The target is an EF-hand domain-containing protein from Peronosporaceae, possibly a single domain of it.

Target sequence: MAPKKSTKAQEDGISENEVRALLIGKDGNLTRDFEAVLTRLFISFLEQPTDKSLTLEKLKDFSKICNDGKPFSDEEIKEIQTYFQCDENKGLTLKGFKDMYHTQSSAEPMETWRDMKKLGCVSLSE

Starting binder sequence: MRRPREVALKRLDRELAPDAPEEFRELARRLFEAALEEGFQADEFLQAVRGTRTAREIRARLRRIGFD

Predicted structure:
Amino acid sequence: MAPKKSTKAQEDGISENEVRALLIGKDGNLTRDFEAVLTRLFISFLEQPTDKSLTLEKLKDFSKICNDGKPFSDEEIKEIQTYFQCDENKGLTLKGFKDMYHTQSSAEPMETWRDMKKLGCVSLSE
Amino acid sequence: MRRPREVALKRLDRELAPDAPEEFRELARRLFEAALEEGFQADEFLQAVRGTRTAREIRARLRRIGFD
């Protein structure tokens, strides 16, 4: 009862279930639109346009935008490199990036919504 | 995006049998971290352990991919 008065959903006019449906399709995969957004974001954080993975420095830049100026710590970078697909240069691949967001969005869609707002994806026509 | 290890462990939890007991989930997490330290890829591990719920079952699956 108590958790639903004057919440984020009332403020934005969108519920957690509506957000989840924008991010994760009925088949449990990323929606086509959200996958396209993630691909554009990944490309925008590449150090060089021809790179296939995000450098440690670019991951920290990404975190600063999503997390109120706080970069990923060295320990968090190590966790990303341990648990998600990285290439031979230890950079996070597009598949690794998508897997991180697939999992976060499935479990905590409002965290992804917050990230997308910070990154300018939701306030612009996606 | 926050707490990358917690996100990764939720990914593992989703692959295990839905009714797997917590004691088994703790074992699976320890095996996951050990396999990754030995150089296995996360996807390789997750595919192998999909749907498991017992120590015998998960170890049999991991032996098939070369992790003892």

All structures and binding effects here are computed predictions, not experimental measurements.

## Variant 1: lysine 10

Problem: Is K10->Y in the binder predicted to strengthen, weaken or preserve binding?

Solution: Weaken it, by this estimate. In the binder's first helix, K10 forms a salt bridge with target E108. Tyrosine instead rests against target T103 and A107, which apparently does not repay the lost charge pairing. The starting design remains the running best.

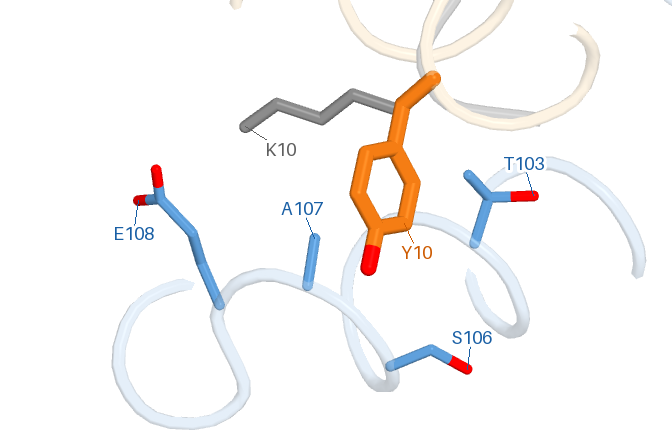
K10->Y near target T103, A107 and E108, with the old side chain gray, the new one orange and target residues blue. In every panel, a dashed line is a polar contact in that particular model; only those that persist from model to model count as bonds in the text.

## Variant 2: glutamate 33

Problem: Is the E33->Q variant a stronger predicted binder than the running best?

Solution: No, about equivalent. E33, in the binder's second helix, lies against target Y83 and hydrogen-bonds to it. Glutamine only grazes the ring, so that bond seems dispensable. E33 stays.

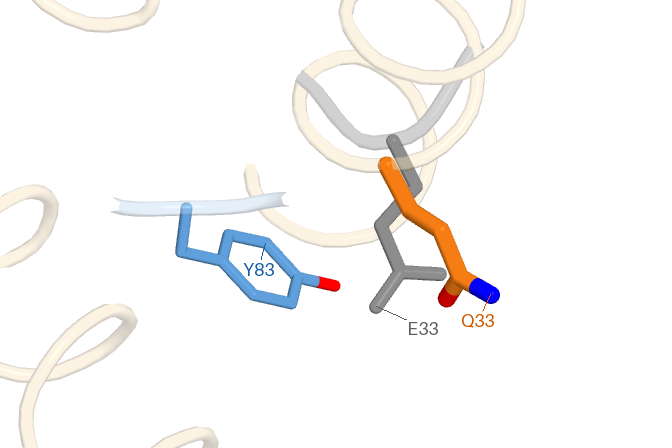
E33->Q beside target Y83.

## Variant 3: leucine 36

Problem: Can the L36->T variant out-bind the running best in the model?

Solution: Yes, it can, and it becomes the running best. Both side chains meet target T82 and Y83 from the second helix. Elsewhere, binder M1 reaches target F62, and binder E33 loses its hydrogen bond. A smaller, more polar residue may suit this spot, but the contacts do not clearly explain the gain.

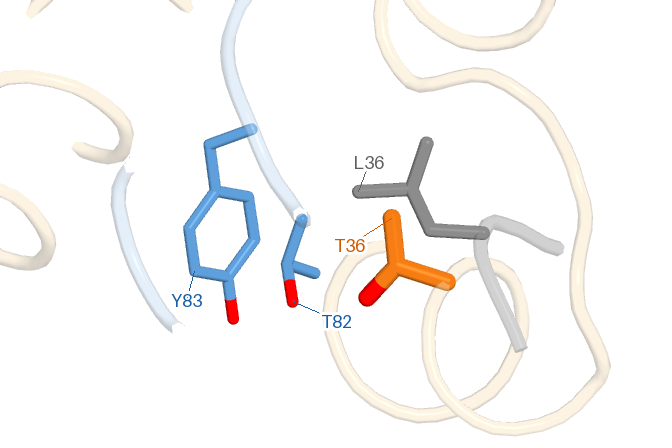
L36->T beside target T82 and Y83.

## Variant 4: aspartate 43

Problem: What is the expected effect of D43->E on binding?

Solution: It strengthens binding, by this estimate, and is carried forward. D43, in the third helix, pairs with target K95 while sitting near the like-charged target D99. The longer glutamate gives up K95, lies against D99 and hydrogen-bonds to target H102.

The binder also shifts. Its R3, P4 and V7 gain contacts with target E76, E79 and Q104, respectively, while its M1 and R2 lose some. The benefit may come from this overall repositioning.

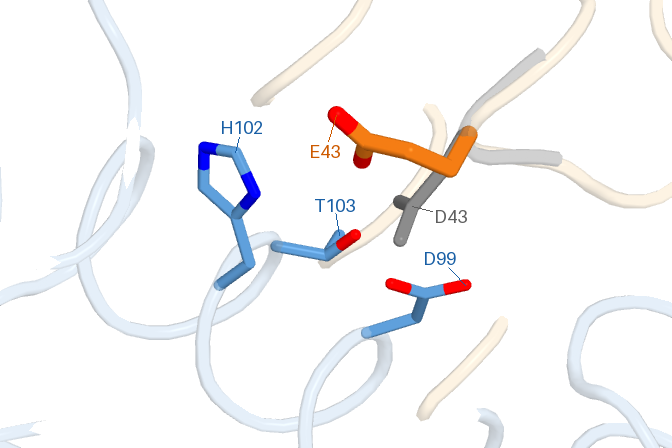
D43->E near target D99, H102 and T103, with the old binder laid onto the new pose.

## Variant 5: glutamine 41

Problem: Is the Q41->T variant computed to bind more strongly than the running best?

Solution: No, about equally. From a binder loop, Q41 touches target Q85 and hydrogen-bonds to target K95. The shorter threonine keeps only the Q85 contact, and binder E43 loses its bond to target H102. Neither bond appears essential. The replacement is not kept.

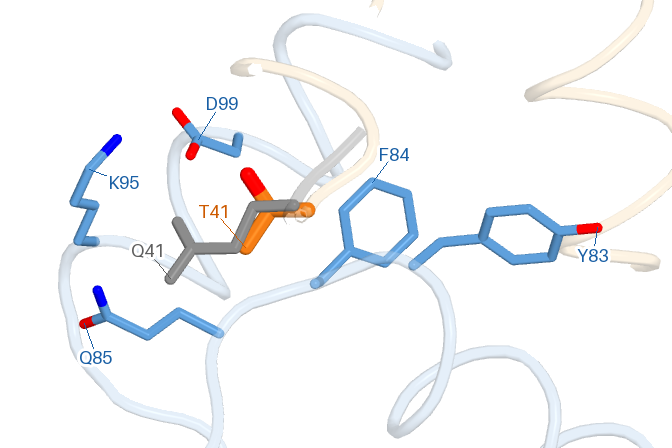
Q41->T near target F84, Q85 and K95.

## Variant 6: proline 4 and glutamate 43

Problem: Can the P4->D + E43->S variant be expected to out-bind the running best?

Solution: No, it falls far short and is discarded. Binder P4, at the start of the first helix, nestles against target E76, E79 and I80, while binder E43 meets target D99 and H102. The variant cannot be placed reliably on the target. Aspartate could repel the target's glutamates, and serine has less reach, but neither replacement can be blamed alone.

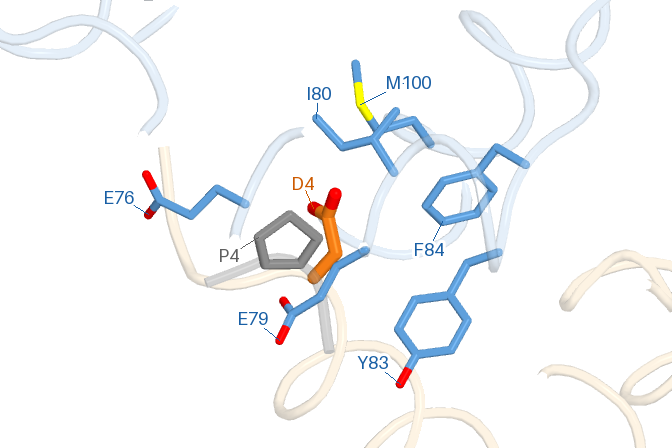
P4->D near target E76, E79 and I80.

## Variant 7: phenylalanine 32

Problem: Does F32->Y strengthen, weaken or preserve modelled binding?

Solution: It weakens it, so F32 stays. Either ring contacts target Y83 from the second helix, but with tyrosine the binder shifts. Its R3, P4 and R5 lose contacts with target E76, E79 and Y83, respectively, although its M1 and R2 gain others. The added hydroxyl may be hard to accommodate.

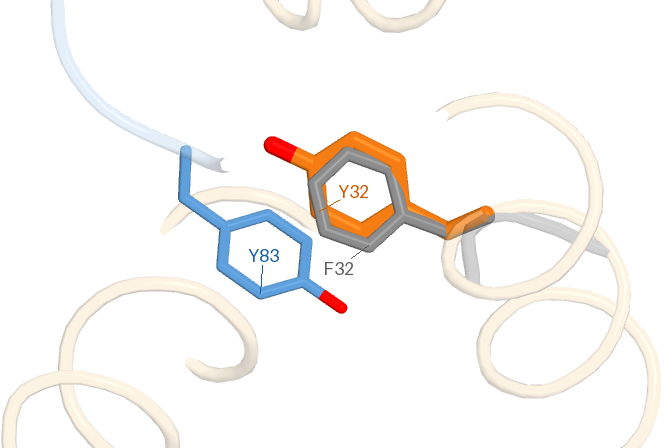
F32->Y beside target Y83, with the old binder laid onto the new pose.

## Variant 8: arginine 3 and leucine 46

Problem: Is the R3->K + L46->I variant a stronger predicted binder than the running best?

Solution: No, about equivalent, and neither replacement is kept. Binder R3, in the opening loop, bonds to target E76 through its backbone, as does lysine. Binder L46, in the third helix, only brushes target T103, and isoleucine makes no lasting contact. These conservative replacements seem to have little to disturb.

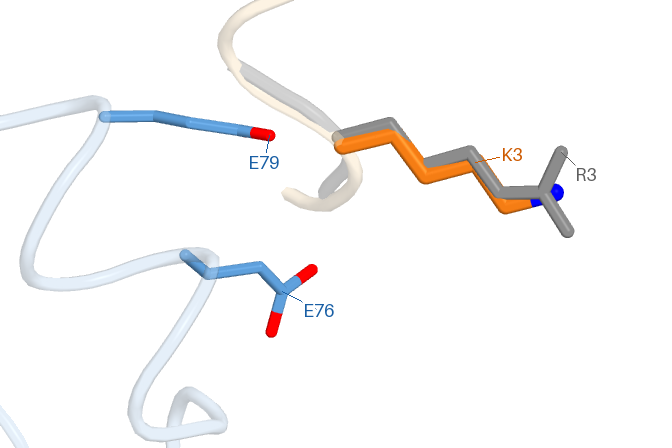
R3->K near target E76 and E79.

## Variant 9: arginine 14

Problem: Can the R14->K variant out-bind the running best in the model?

Solution: No, it roughly ties, and R14 stays. In the first helix, R14 hydrogen-bonds to the backbone of target S106, near the like-charged target R20. Lysine keeps the charge and trades the bond for contact with target A107, apparently an even exchange.

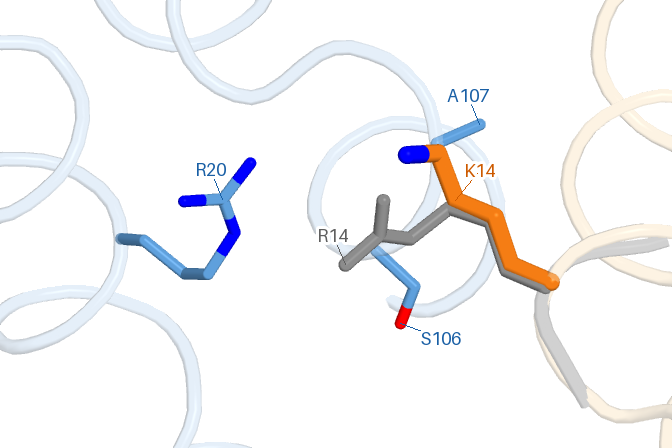
R14->K near target R20, S106 and A107.

## Variant 10: alanine 42

Problem: What is your estimate of the effect of A42->P on binding?

Solution: It weakens predicted binding greatly and is dropped. Binder A42, at the start of the third helix, touches target Y83, and their backbones share a hydrogen bond. Proline contacts target Y83 and F84, but the bond disappears, probably because proline has no amide hydrogen to donate. The binder shifts much as it does with F32->Y.

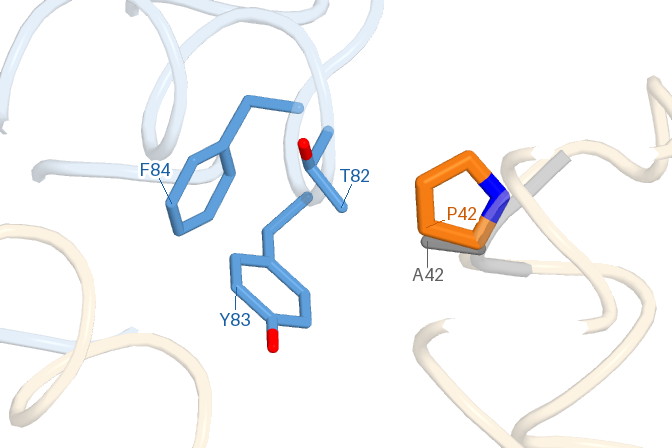
A42->P near target T82, Y83 and F84, with the old binder laid onto the new pose.

## Variant 11: arginine 14

Problem: Is the R14->L variant computed to bind more strongly than the running best?

Solution: No, far more weakly, so R14 stays. Leucine touches target T103 in place of the bond to target S106, and the binder shifts, losing contacts with target E76, E79 and Q104. Lysine also lacks that bond yet ties, which suggests that a long, positive side chain is what matters, despite target R20 nearby.

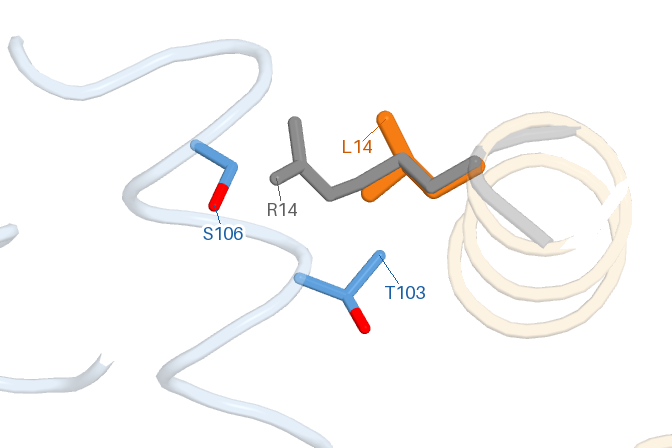
R14->L near target T103 and S106, with the old binder laid onto the new pose.

## Variant 12: arginine 3

Problem: Can the R3->H variant be expected to out-bind the running best?

Solution: No, it roughly ties and is not kept. Histidine preserves the loop's hydrogen bond to target E76, just as lysine does. Because the bond uses the binder's backbone, the side chain probably matters little.

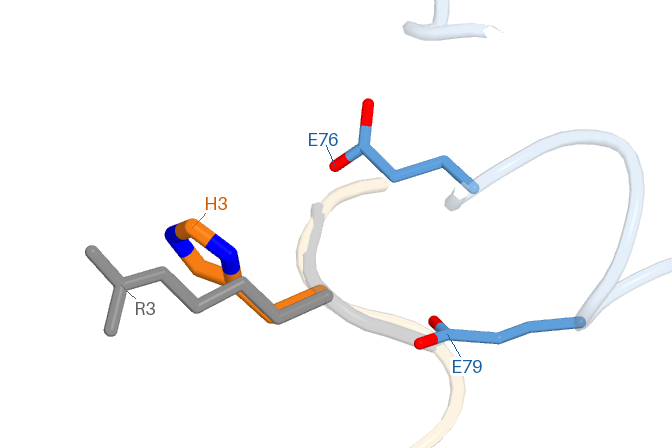
R3->H near target E76 and E79.

## Variant 13: valine 7 and glutamine 41

Problem: Is V7->A + Q41->L predicted to strengthen, weaken or preserve binding?

Solution: Strengthen it, by this estimate, and both replacements enter the running best. In the first helix, V7 presses against target T103 and Q104, whereas alanine only skims them and target A107. In the loop, leucine gives up the bond to target K95, keeps target Q85 and adds hydrophobic contact with target F84.

Binder M1 and R2 also gain hydrogen bonds to target Y101 and C66, respectively. Less crowding at position 7 or better packing at 41 could be responsible, and the two cannot be separated.

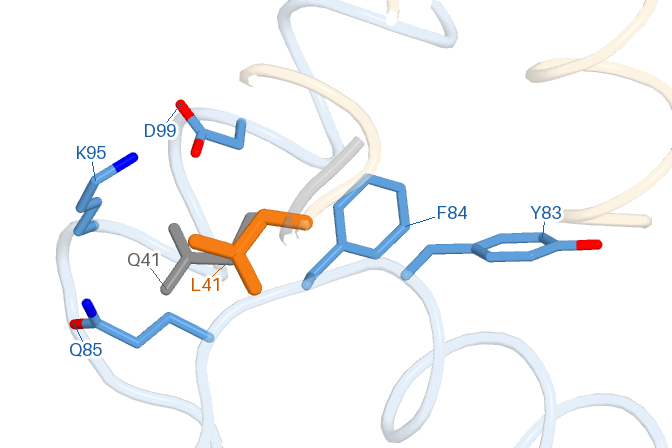
Q41->L near target F84, Q85 and K95.

## Variant 14: arginine 11

Problem: Is the R11->T variant a stronger predicted binder than the running best?

Solution: No, about equivalent, and R11 stays. From the first helix, R11 lies along target H102, T103 and S106 and hydrogen-bonds to T103. Threonine bonds to the T103 backbone and still touches S106. Binder E43 picks up contacts with target H102 and T103, perhaps offsetting losses at binder M1 and R2.

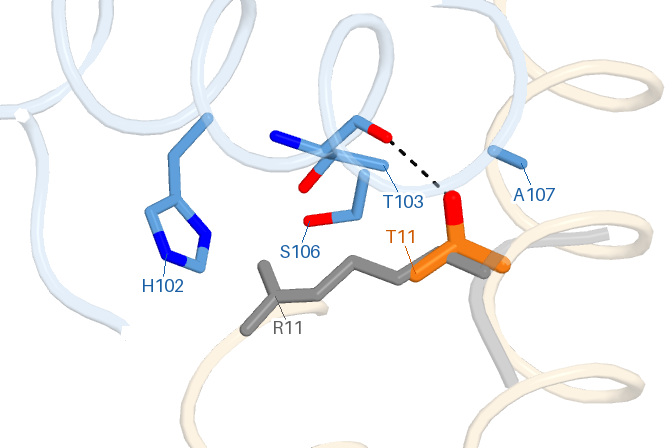
R11->T near target H102, T103 and S106.

## Variant 15: lysine 10 and leucine 46

Problem: Can the K10->V + L46->R variant out-bind the running best in the model?

Solution: No, it falls far short and is set aside. Valine keeps the contact with target A107 but loses the salt bridge to target E108. Arginine at 46, where leucine hardly meets the target, pairs with target D99, as binder R11 now does too. Losing the E108 pairing fits the K10->Y result, though L46->R may share responsibility.

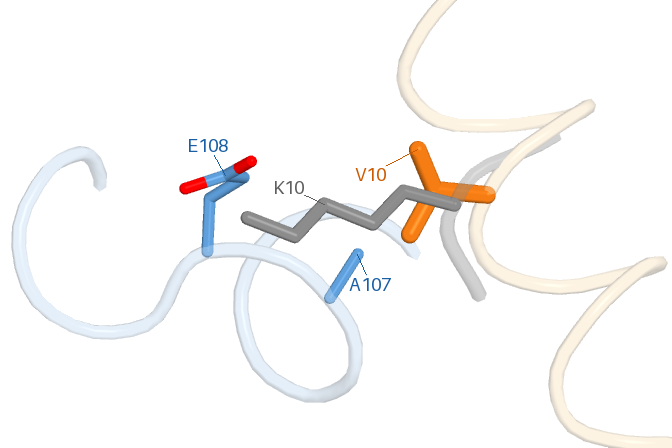
K10->V near target A107 and E108.

## Variant 16: alanine 7 and phenylalanine 40

Problem: What is the expected effect of A7->Y + F40->T on binding?

Solution: It weakens binding greatly, by this estimate, and is not kept. Unlike the small alanine, tyrosine presses into target Q104, A107 and E108, and binder M1 and R2 lose hydrogen bonds to target Y101, C66 and N67. Loop position 40 only grazes target T82 with either residue. Tyrosine may crowd the interface, or losing F40 may loosen the binder's own fold.

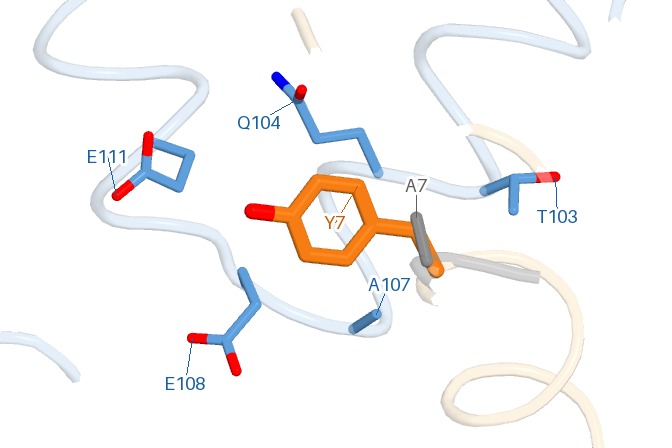
A7->Y near target Q104, A107 and E108.

## What the target wants

The overall best is variant 13, which carries V7->A + L36->T + Q41->L + D43->E. It is predicted to bind far better than the starting design, with a confidently modelled interface.

Final binder sequence: MRRPREAALKRLDRELAPDAPEEFRELARRLFEAATEEGFLAEEFLQAVRGTRTAREIRARLRRIGFD

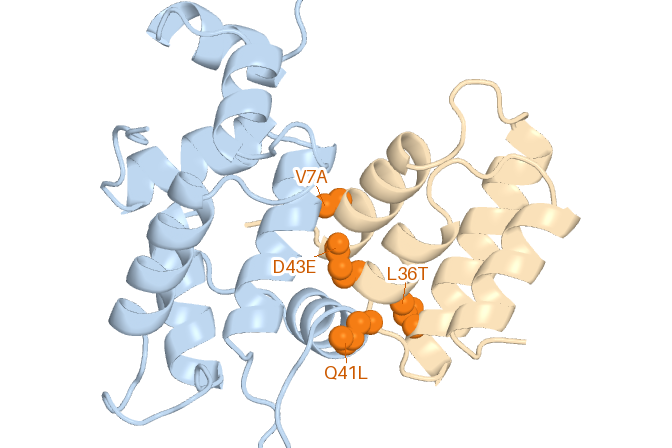
The final complex, with the target pale blue, the binder pale orange and side chains that differ from the start as orange spheres.

The predictions favor a binder whose first residues lie closely against the target. Binder M1 packs among target F72, M100, Y101 and Q104, binder R2 pairs with target E111 and D115, and binder P4 and R5 cover the patch around target E79. Of these, only P4 is varied, and never alone.

Around target Y83, they favor phenylalanine at binder position 32, threonine at 36 and a residue at 42 that keeps the backbone hydrogen bond. They also favor lysine at 10 facing target E108, arginine or lysine at 14, and glutamate over aspartate at 43. A small residue at 7 and leucine at 41, against target F84, are favored as a pair. Binder positions 3, 11 and 33 tolerate the replacements tried.

The predictions argue against tyrosine at binder position 10 or 32, leucine at 14 and proline at 42. Aspartate at 4, tyrosine at 7, valine at 10, threonine at 40, serine at 43 and arginine at 46 also call for caution, although each is seen only alongside another replacement.